# A helical minibinder against a YdhG-like domain

The surface that the binder covers on this YdhG-like domain-containing protein consists mostly of strands and loops, with a small contribution from helices. It mixes aromatic and aliphatic side chains with polar and basic ones.

The target sequence is: MVHVTLTERIPEVPRITTVDAYIAEYNGDIQERLKKLRKLILDCSPDITEKISWGMPTFVLRGNLVHFSAQKRHIGFHPAPSAIEAFTSRLSGYKYSKGTVQFPNDKPIPYDLVREMVQFRVLENTAKGKRTEVL

The starting binder, 72 residues in three helices, is: MSLEDYAVAYKEALRRALELGLPRLARRILESTRDMLSSNYDNEEEIREMKYIFEMNKESIEEEIEEAERRQ

Predicted complex (target, then binder):
Amino acid sequence: MVHVTLTERIPEVPRITTVDAYIAEYNGDIQERLKKLRKLILDCSPDITEKISWGMPTFVLRGNLVHFSAQKRHIGFHPAPSAIEAFTSRLSGYKYSKGTVQFPNDKPIPYDLVREMVQFRVLENTAKGKRTEVL
Amino acid sequence: MSLEDYAVAYKEALRRALELGLPRLARRILESTRDMLSSNYDNEEEIREMKYIFEMNKESIEEEIEEAERRQ
Repeated sequence: MVHVTLTERIPEVPRITTVDAYIAEYNGDIQERLKKLRKLILDCSPDITEKISWGMPTFVLRGNLVHFSAQKRHIGFHPAPSAIEAFTSRLSGYKYSKGTVQFPNDKPIPYDLVREMVQFRVLENTAKGKRTEVL
Repeated sequence: MSLEDYAVAYKEALRRALELGLPRLARRILESTRDMLSSNYDNEEEIREMKYIFEMNKESIEEEIEEAERRQ
């Protein structure tokens, strides 16, 4: 059993509580990518709201819809497993797993593909009415 | 401390360990977090999503740790 203690010395780490504050932690090209992703996601439906969940921007429409996060060398886009499965034929140039795709910082983000994946998730959540527990 | 609060805290501790050039500590933090998440039996979809996101990010973080270990 590893007893590495996260509680030992984390008393002063500030928590980011808004998407605005999250994006403000970055600058340059990365910040612009985050701003564009945020706008693109929100533009997919007027009913989408945003919050911070698990330390990252989280978008909600009848439950969690998509998330994204900035990592050292990529932005992770998390549209849930159903979207990854539905769009695998168009993800071959990216590293992806069951519910997540990585967009490297040194390659363009495929914003049209992202929009399609978000739109797919909007339809999926609207049809099922899931994720009211997020509220 | 909720599971979400713990997950946020591990990311900050891991980032700081790498900034301080302590890759062995970063590895222990990463492994401890994986063990904590895998022992969580909560079936809520949000918890399952976080486990998937952790697994995806884990590989990238392991590459950073290995790079830092090579600089030691």

All structures and outcomes described here come from computation, and none has been checked by experiment. Each variant is made from, and compared with, the best design so far, called the template.

## The binder's three helices

The first variant is A9→P/M50→D/E59→I/E64→Q. The starting binder cannot be placed reliably on the target, so the original residues have no assignable contacts. The combination is predicted to be deleterious. Placement remains uncertain; proline may disturb helix 1, but its effect cannot be separated from the rest.

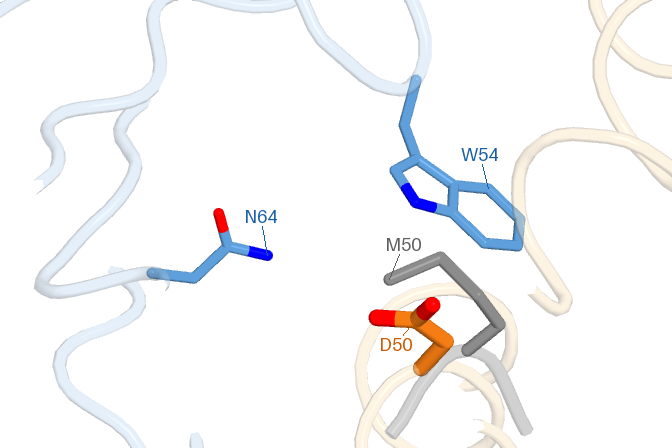
M50→D near target W54 and N64, with the old binder laid onto the new pose; in close-ups the old side chain is gray, the new one orange and target residues blue. These views use one predicted model apiece and draw its polar contacts as dashes; the description keeps to bonds found in a majority of the models.

R28→K/E67→Q alters helices 2 and 3 of the same unplaced template. It is predicted to diminish binding, and no dependable pose emerges to explain why.

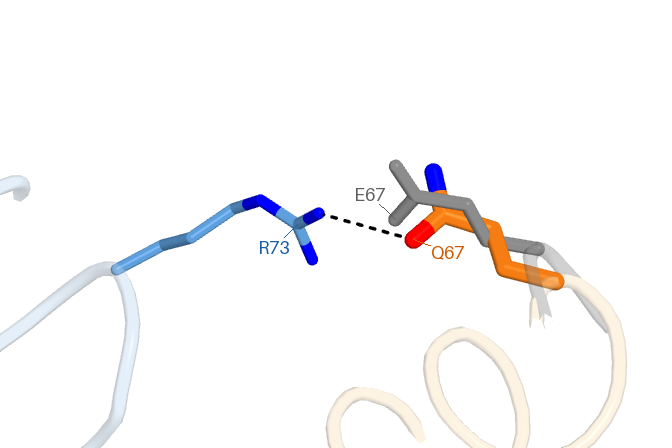
E67→Q beside target R73.

E4→K/Y10→H/I29→V/E67→A spans all three helices, again at positions without known partners. These replacements are predicted to be damaging. The binding mode is still unresolved, leaving the cause open.

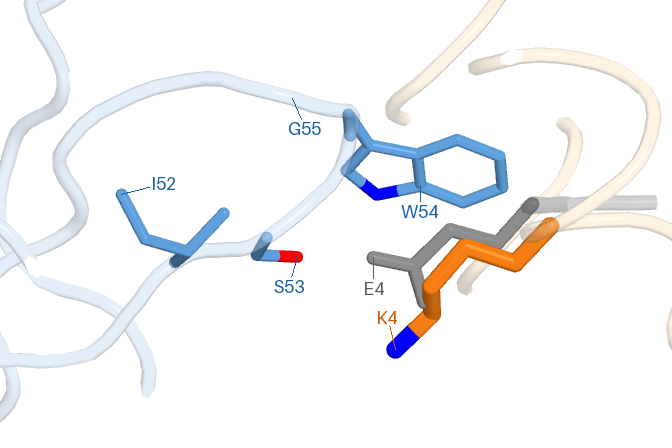
E4→K with target I52, S53, W54 and G55.

D35→A removes from helix 2 a charge whose contacts are likewise unknown. The replacement is predicted to be beneficial and enters the template. The binder now has a defined pose, although A35 makes no persistent contact with the target. Alanine favors helices more than aspartate does, so the gain may come through the binder's own fold.

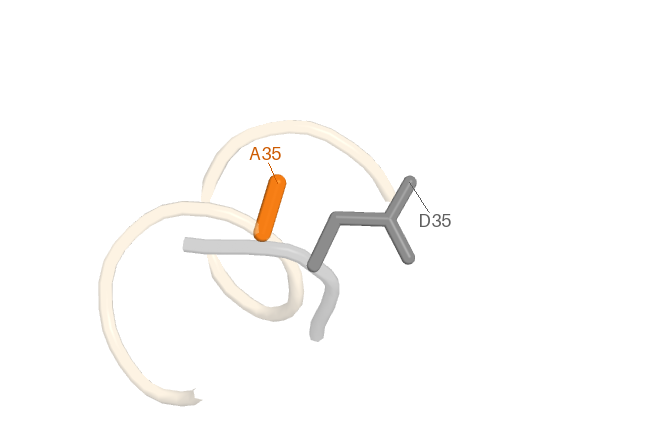
D35→A, with no target residue close enough to draw.

F54→Q replaces a helix 3 aromatic residue of the binder that has no regular target partner. This is predicted to destabilize the complex. The pose becomes uncertain again, suggesting that the phenylalanine supports the interface indirectly, perhaps by holding the helices together.

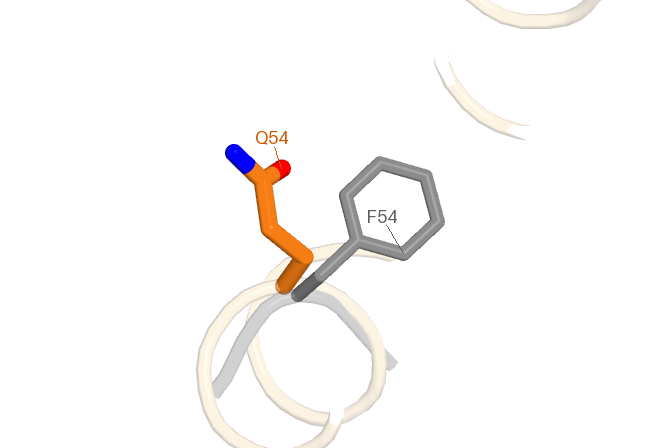
Binder F54→Q, with no target residue within drawing range.

## The target's strands and neighboring basic loops

In D5→E/R15→K/M50→Q/M56→D, the two helix 1 residues start without lasting contacts. Binder M50 rests against target W54, and binder M56 against target K95, Y96, S97, T100 and Q102. The variant is predicted to boost binding, and all four replacements are carried forward. In a shifted pose, Q50 still meets target W54, D56 lies against target T100, and E5 grazes target R15. Binder E49 gains packing with target H67 and E64 a salt bridge to target K72, while E4 and Y10 lose contact with target S53 and T7, respectively. A more acidic helix 3 may suit this lysine-rich surface, but no single replacement can be credited.

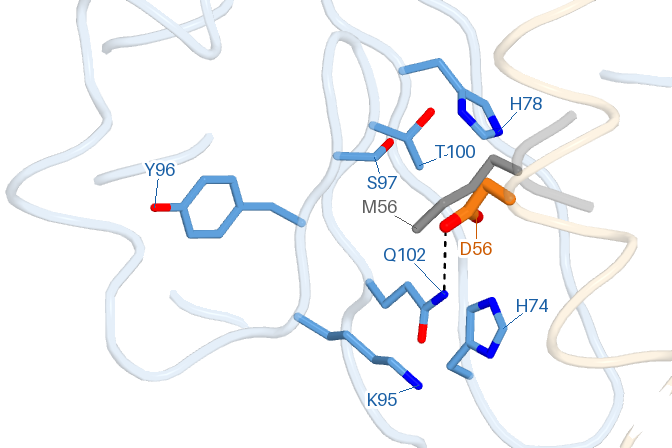
Binder M56→D among target H74, H78, K95, S97, T100 and Q102.

N57→I changes a residue that only brushes target S69 and Q71. It is predicted to be deleterious. I57 settles against target M56, but the binder moves, losing the hydrogen bonds from K11 to the target W54 backbone and from E49 to target N64. The new hydrophobic contact may draw the binder away from a better arrangement.

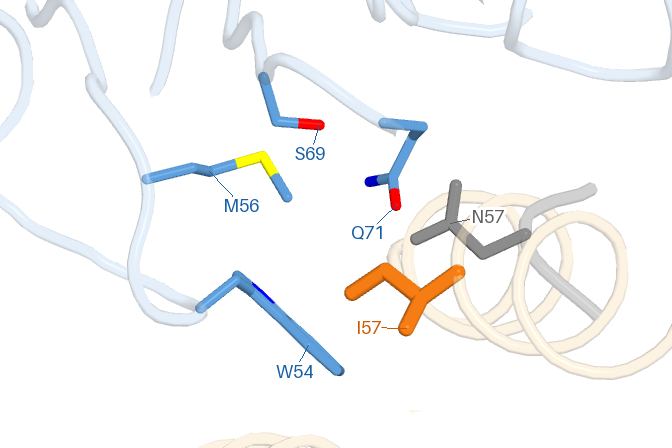
N57→I with target W54, M56, S69 and Q71.

Y6→F/E63→D pairs two conservative replacements: binder Y6 has no consistent partner, and E63 just reaches target K95. Together they are predicted to diminish binding. F6 stays unengaged and D63 grazes target R73. The pose shifts, and D56 gains a hydrogen bond to target H74, but K11 and I47 release target W54, losses that may outweigh the gain.

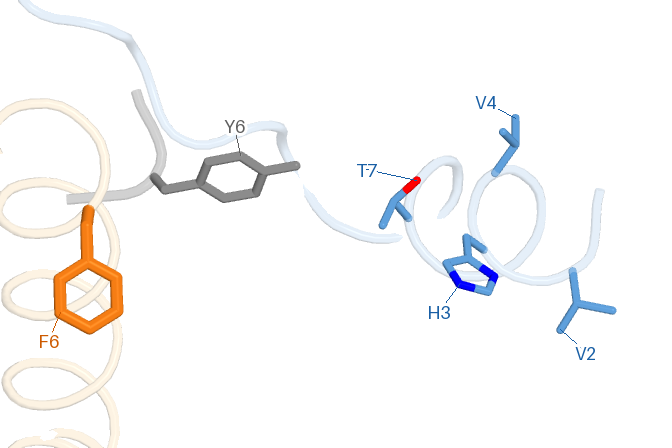
Y6→F near target V2, H3, V4 and T7.

S32→P/E59→L replaces a helix 2 serine without steady contacts and a glutamate that forms a salt bridge with target K95. The pair is predicted to be severely damaging. No reliable pose survives. Proline probably distorts the helix and leucine cannot keep the charge pair, so either or both could be responsible.

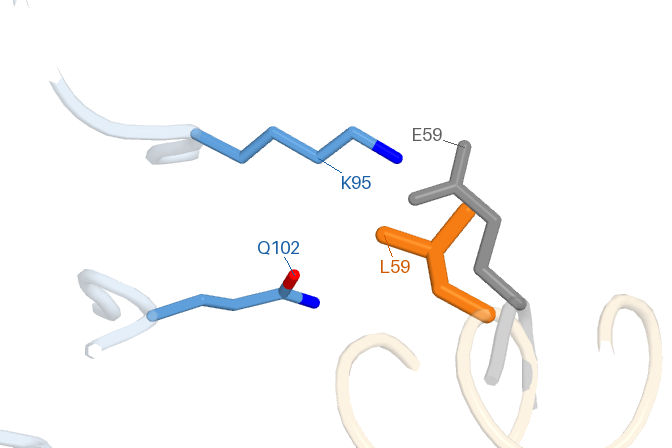
E59→L with target K95 and Q102.

E64→D shortens a side chain that lies against target K72 and pairs with its charge. The change is predicted to be neutral, and the template keeps E64. D64 still touches target K72 but forms its salt bridge with target R73, suggesting that these adjacent basic residues accommodate an acid of either length.

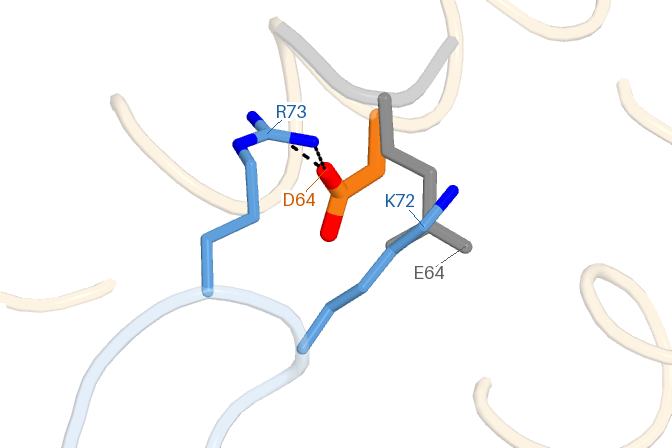
E64→D beside target K72 and R73.

## The target's N-terminal segment and W54 loop

A13→V enlarges a residue in faint contact with target I10. It is predicted to destabilize the complex. V13 packs against target L6 and I10, while E49 loses its packing with target H67. That distant loss, or valine's weaker preference for helices, may cost more than the added contact provides.

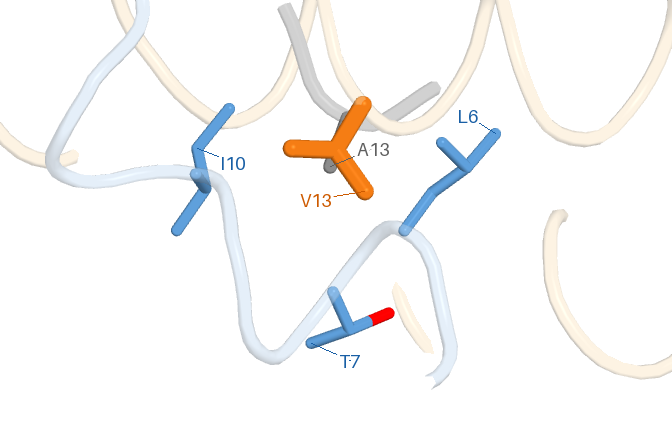
A13→V facing target L6, T7 and I10.

E12→I/S32→A replaces a glutamate that skims target V13 and the unengaged helix 2 serine. This variant is predicted to be advantageous and becomes the template. Neither new residue holds a steady target contact here; D56 gains packing with target S97, and E64 loses its salt bridge to target K72. The contacts do not explain the gain, though alanine may steady helix 2.

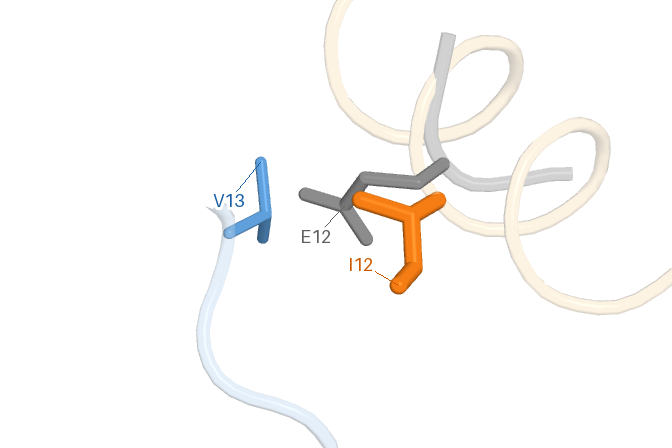
E12→I near target V13.

L3→Y/K11→H/E49→N/E63→A involves several contacts. Binder L3 packs against target W54, and K11 hydrogen-bonds to that residue's backbone; E49 bonds to target N64 and H67, and E63 lightly touches target K95. The set is predicted to be strongly deleterious. Y3 keeps the tryptophan contact, but H11 and A63 are disengaged and N49 merely brushes target A80 and P81. Losing the hydrogen bonds of K11 and E49 is a plausible cause.

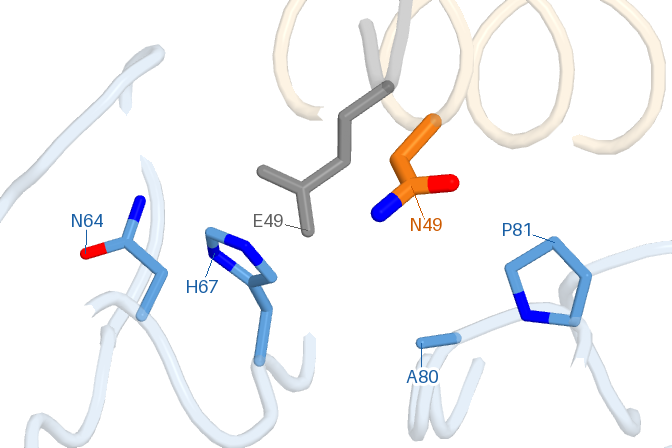
E49→N with target N64, H67, A80 and P81.

In L3→G/Y6→L/Y10→E/L37→V, both original leucines rest on target W54, Y10 meets target L6, and Y6 has no regular partner. The variant is predicted to diminish binding sharply. The binder repositions and its new L6 reaches target L6, but G3 and E10 retain only glancing contacts and V37 has none that lasts. K11 and E46 also lose their hydrogen bonds to target W54. Thinning the cover around this tryptophan probably contributes.

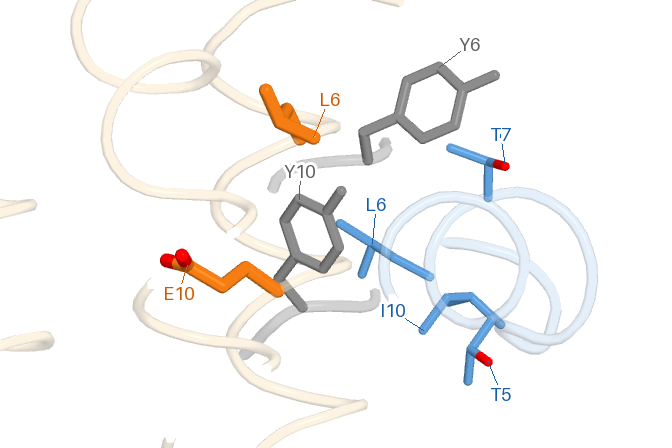
Y10→E and Y6→L near target T5, L6, T7 and I10.

E5→Q/Y10→H/I29→D/N57→L starts from E5 grazing target R15, Y10 against target L6, I29 without steady contact, and N57 skimming target Q71, H78 and T100. It is predicted to be highly damaging. Q5 disengages, H10 meets target T5 and T7, D29 bonds to the target L6 backbone, and L57 packs against target M56. As with N57→I, the pose shifts and K11 loses its hydrogen bond, which hints at a shared cause, although the other replacements may also matter.

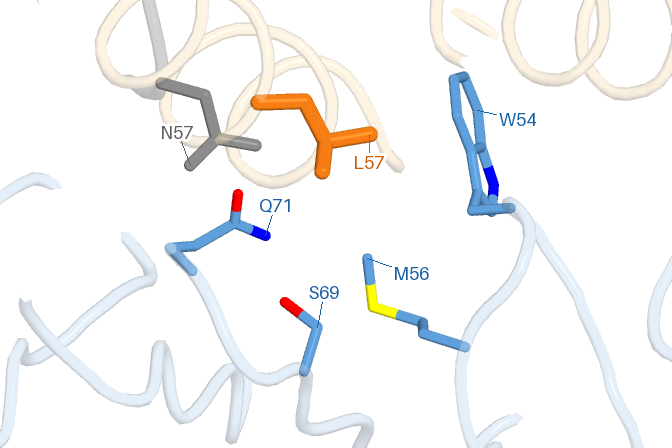
N57→L with target W54, M56, S69 and Q71, the old binder laid onto the new pose.

## The faces of helices 1 and 3

E55→R reverses a helix 3 charge that has no persistent target partner. It is predicted to stabilize the complex and is retained. R55 is also unengaged, but V8 gains contact with target R15, and D56 trades target S97, G99 and a backbone bond to target T100 for packing and a hydrogen bond with target Q102. The benefit appears indirect, possibly through less charge repulsion within the acidic helix.

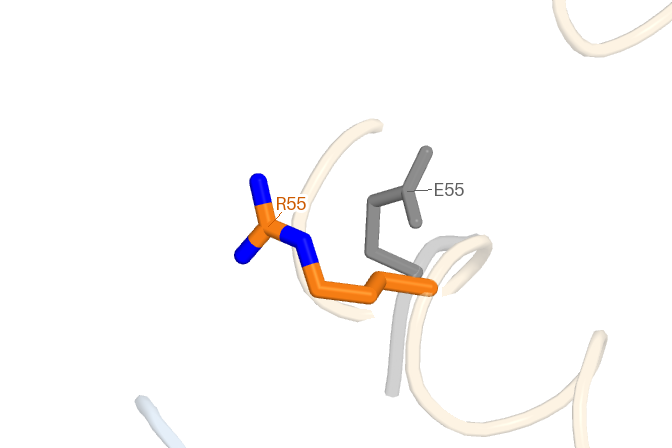
E55→R, with no target residue near enough to show.

In E4→Q/V8→A/L25→D/E67→A, the original E4 packs against target W54 and bonds to its backbone, V8 touches target R15 and W54, L25 has no steady partner, and E67 pairs with target R73. The combination is predicted to destabilize the complex greatly. Q4 and A8 still touch target W54 in a shifted pose, and D25 forms a salt bridge with target R9. This apparently cannot offset losing the salt bridge of E67 and the hydrogen bonds from E4 and K11 to the target backbone.

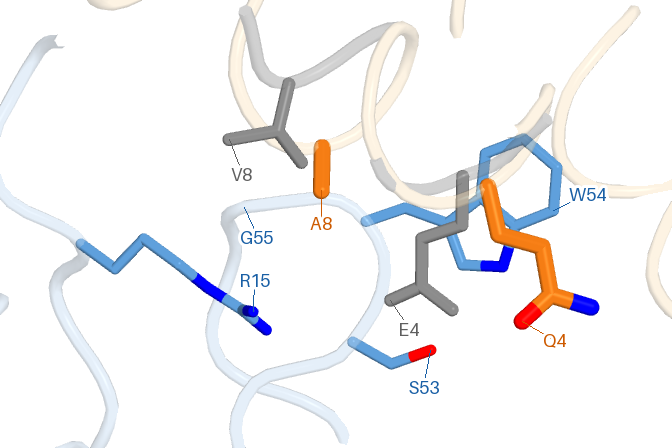
V8→A and E4→Q with target R15, S53, W54 and G55.

S39→N/N57→I changes a serine with no lasting contact and an asparagine that grazes target Q71. The pair is predicted to be deleterious. N39 remains unengaged, and I57 only brushes target M56, S69 and Q71. L3 leaves target W54, and K11 and E49 lose the same hydrogen bonds as with N57→I alone, making isoleucine the likelier cause.

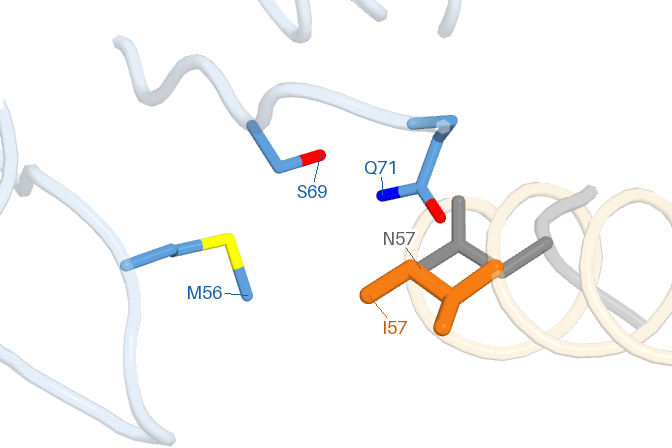
N57→I near target M56, S69 and Q71.

## The interface as a whole

The best design is the template produced by E55→R. It carries D5→E/E12→I/R15→K/S32→A/D35→A/M50→Q/E55→R/M56→D, which together are predicted to boost binding greatly over the start, with a confidently modelled interface.

Its sequence is: MSLEEYAVAYKIALKRALELGLPRLARRILEATRAMLSSNYDNEEEIREQKYIFRDNKESIEEEIEEAERRQ

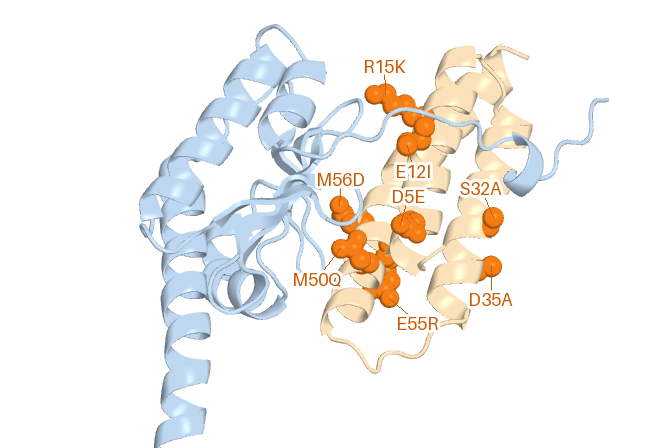
The final complex, with the target pale blue, the binder pale orange and side chains that differ from the start as orange spheres.

The predictions favor a binder that surrounds target W54. Aliphatic L3, A7, V8, L37 and I47 pack around it together with Q50, while E4, K11 and E46 supply hydrogen bonds. Binder A9, Y10, I12 and I29 add largely nonpolar cover for target L6, I10 and V13.

Along helix 3, the favored design places hydrophobic Y52 against target P81 and I53 against target M56 and H78, with acidic residues around them. Binder E49 bonds to target N64 and H67, and D56 to target Q102; E59 and E67 pair with target K95 and R73, respectively. Either acid is tolerated at binder position 64. Away from direct contact, the predictions favor A35, F54 and R55 in the binder.

They disfavor bulky aliphatic residues at binder position 57 and valine at 13, even when these add contacts. On the weaker evidence of combined replacements, they also disfavor helical prolines, smaller side chains around target W54, and removal of K11 or E49. A new contact is seldom predicted to help when it displaces the hydrogen bonds that these two residues make.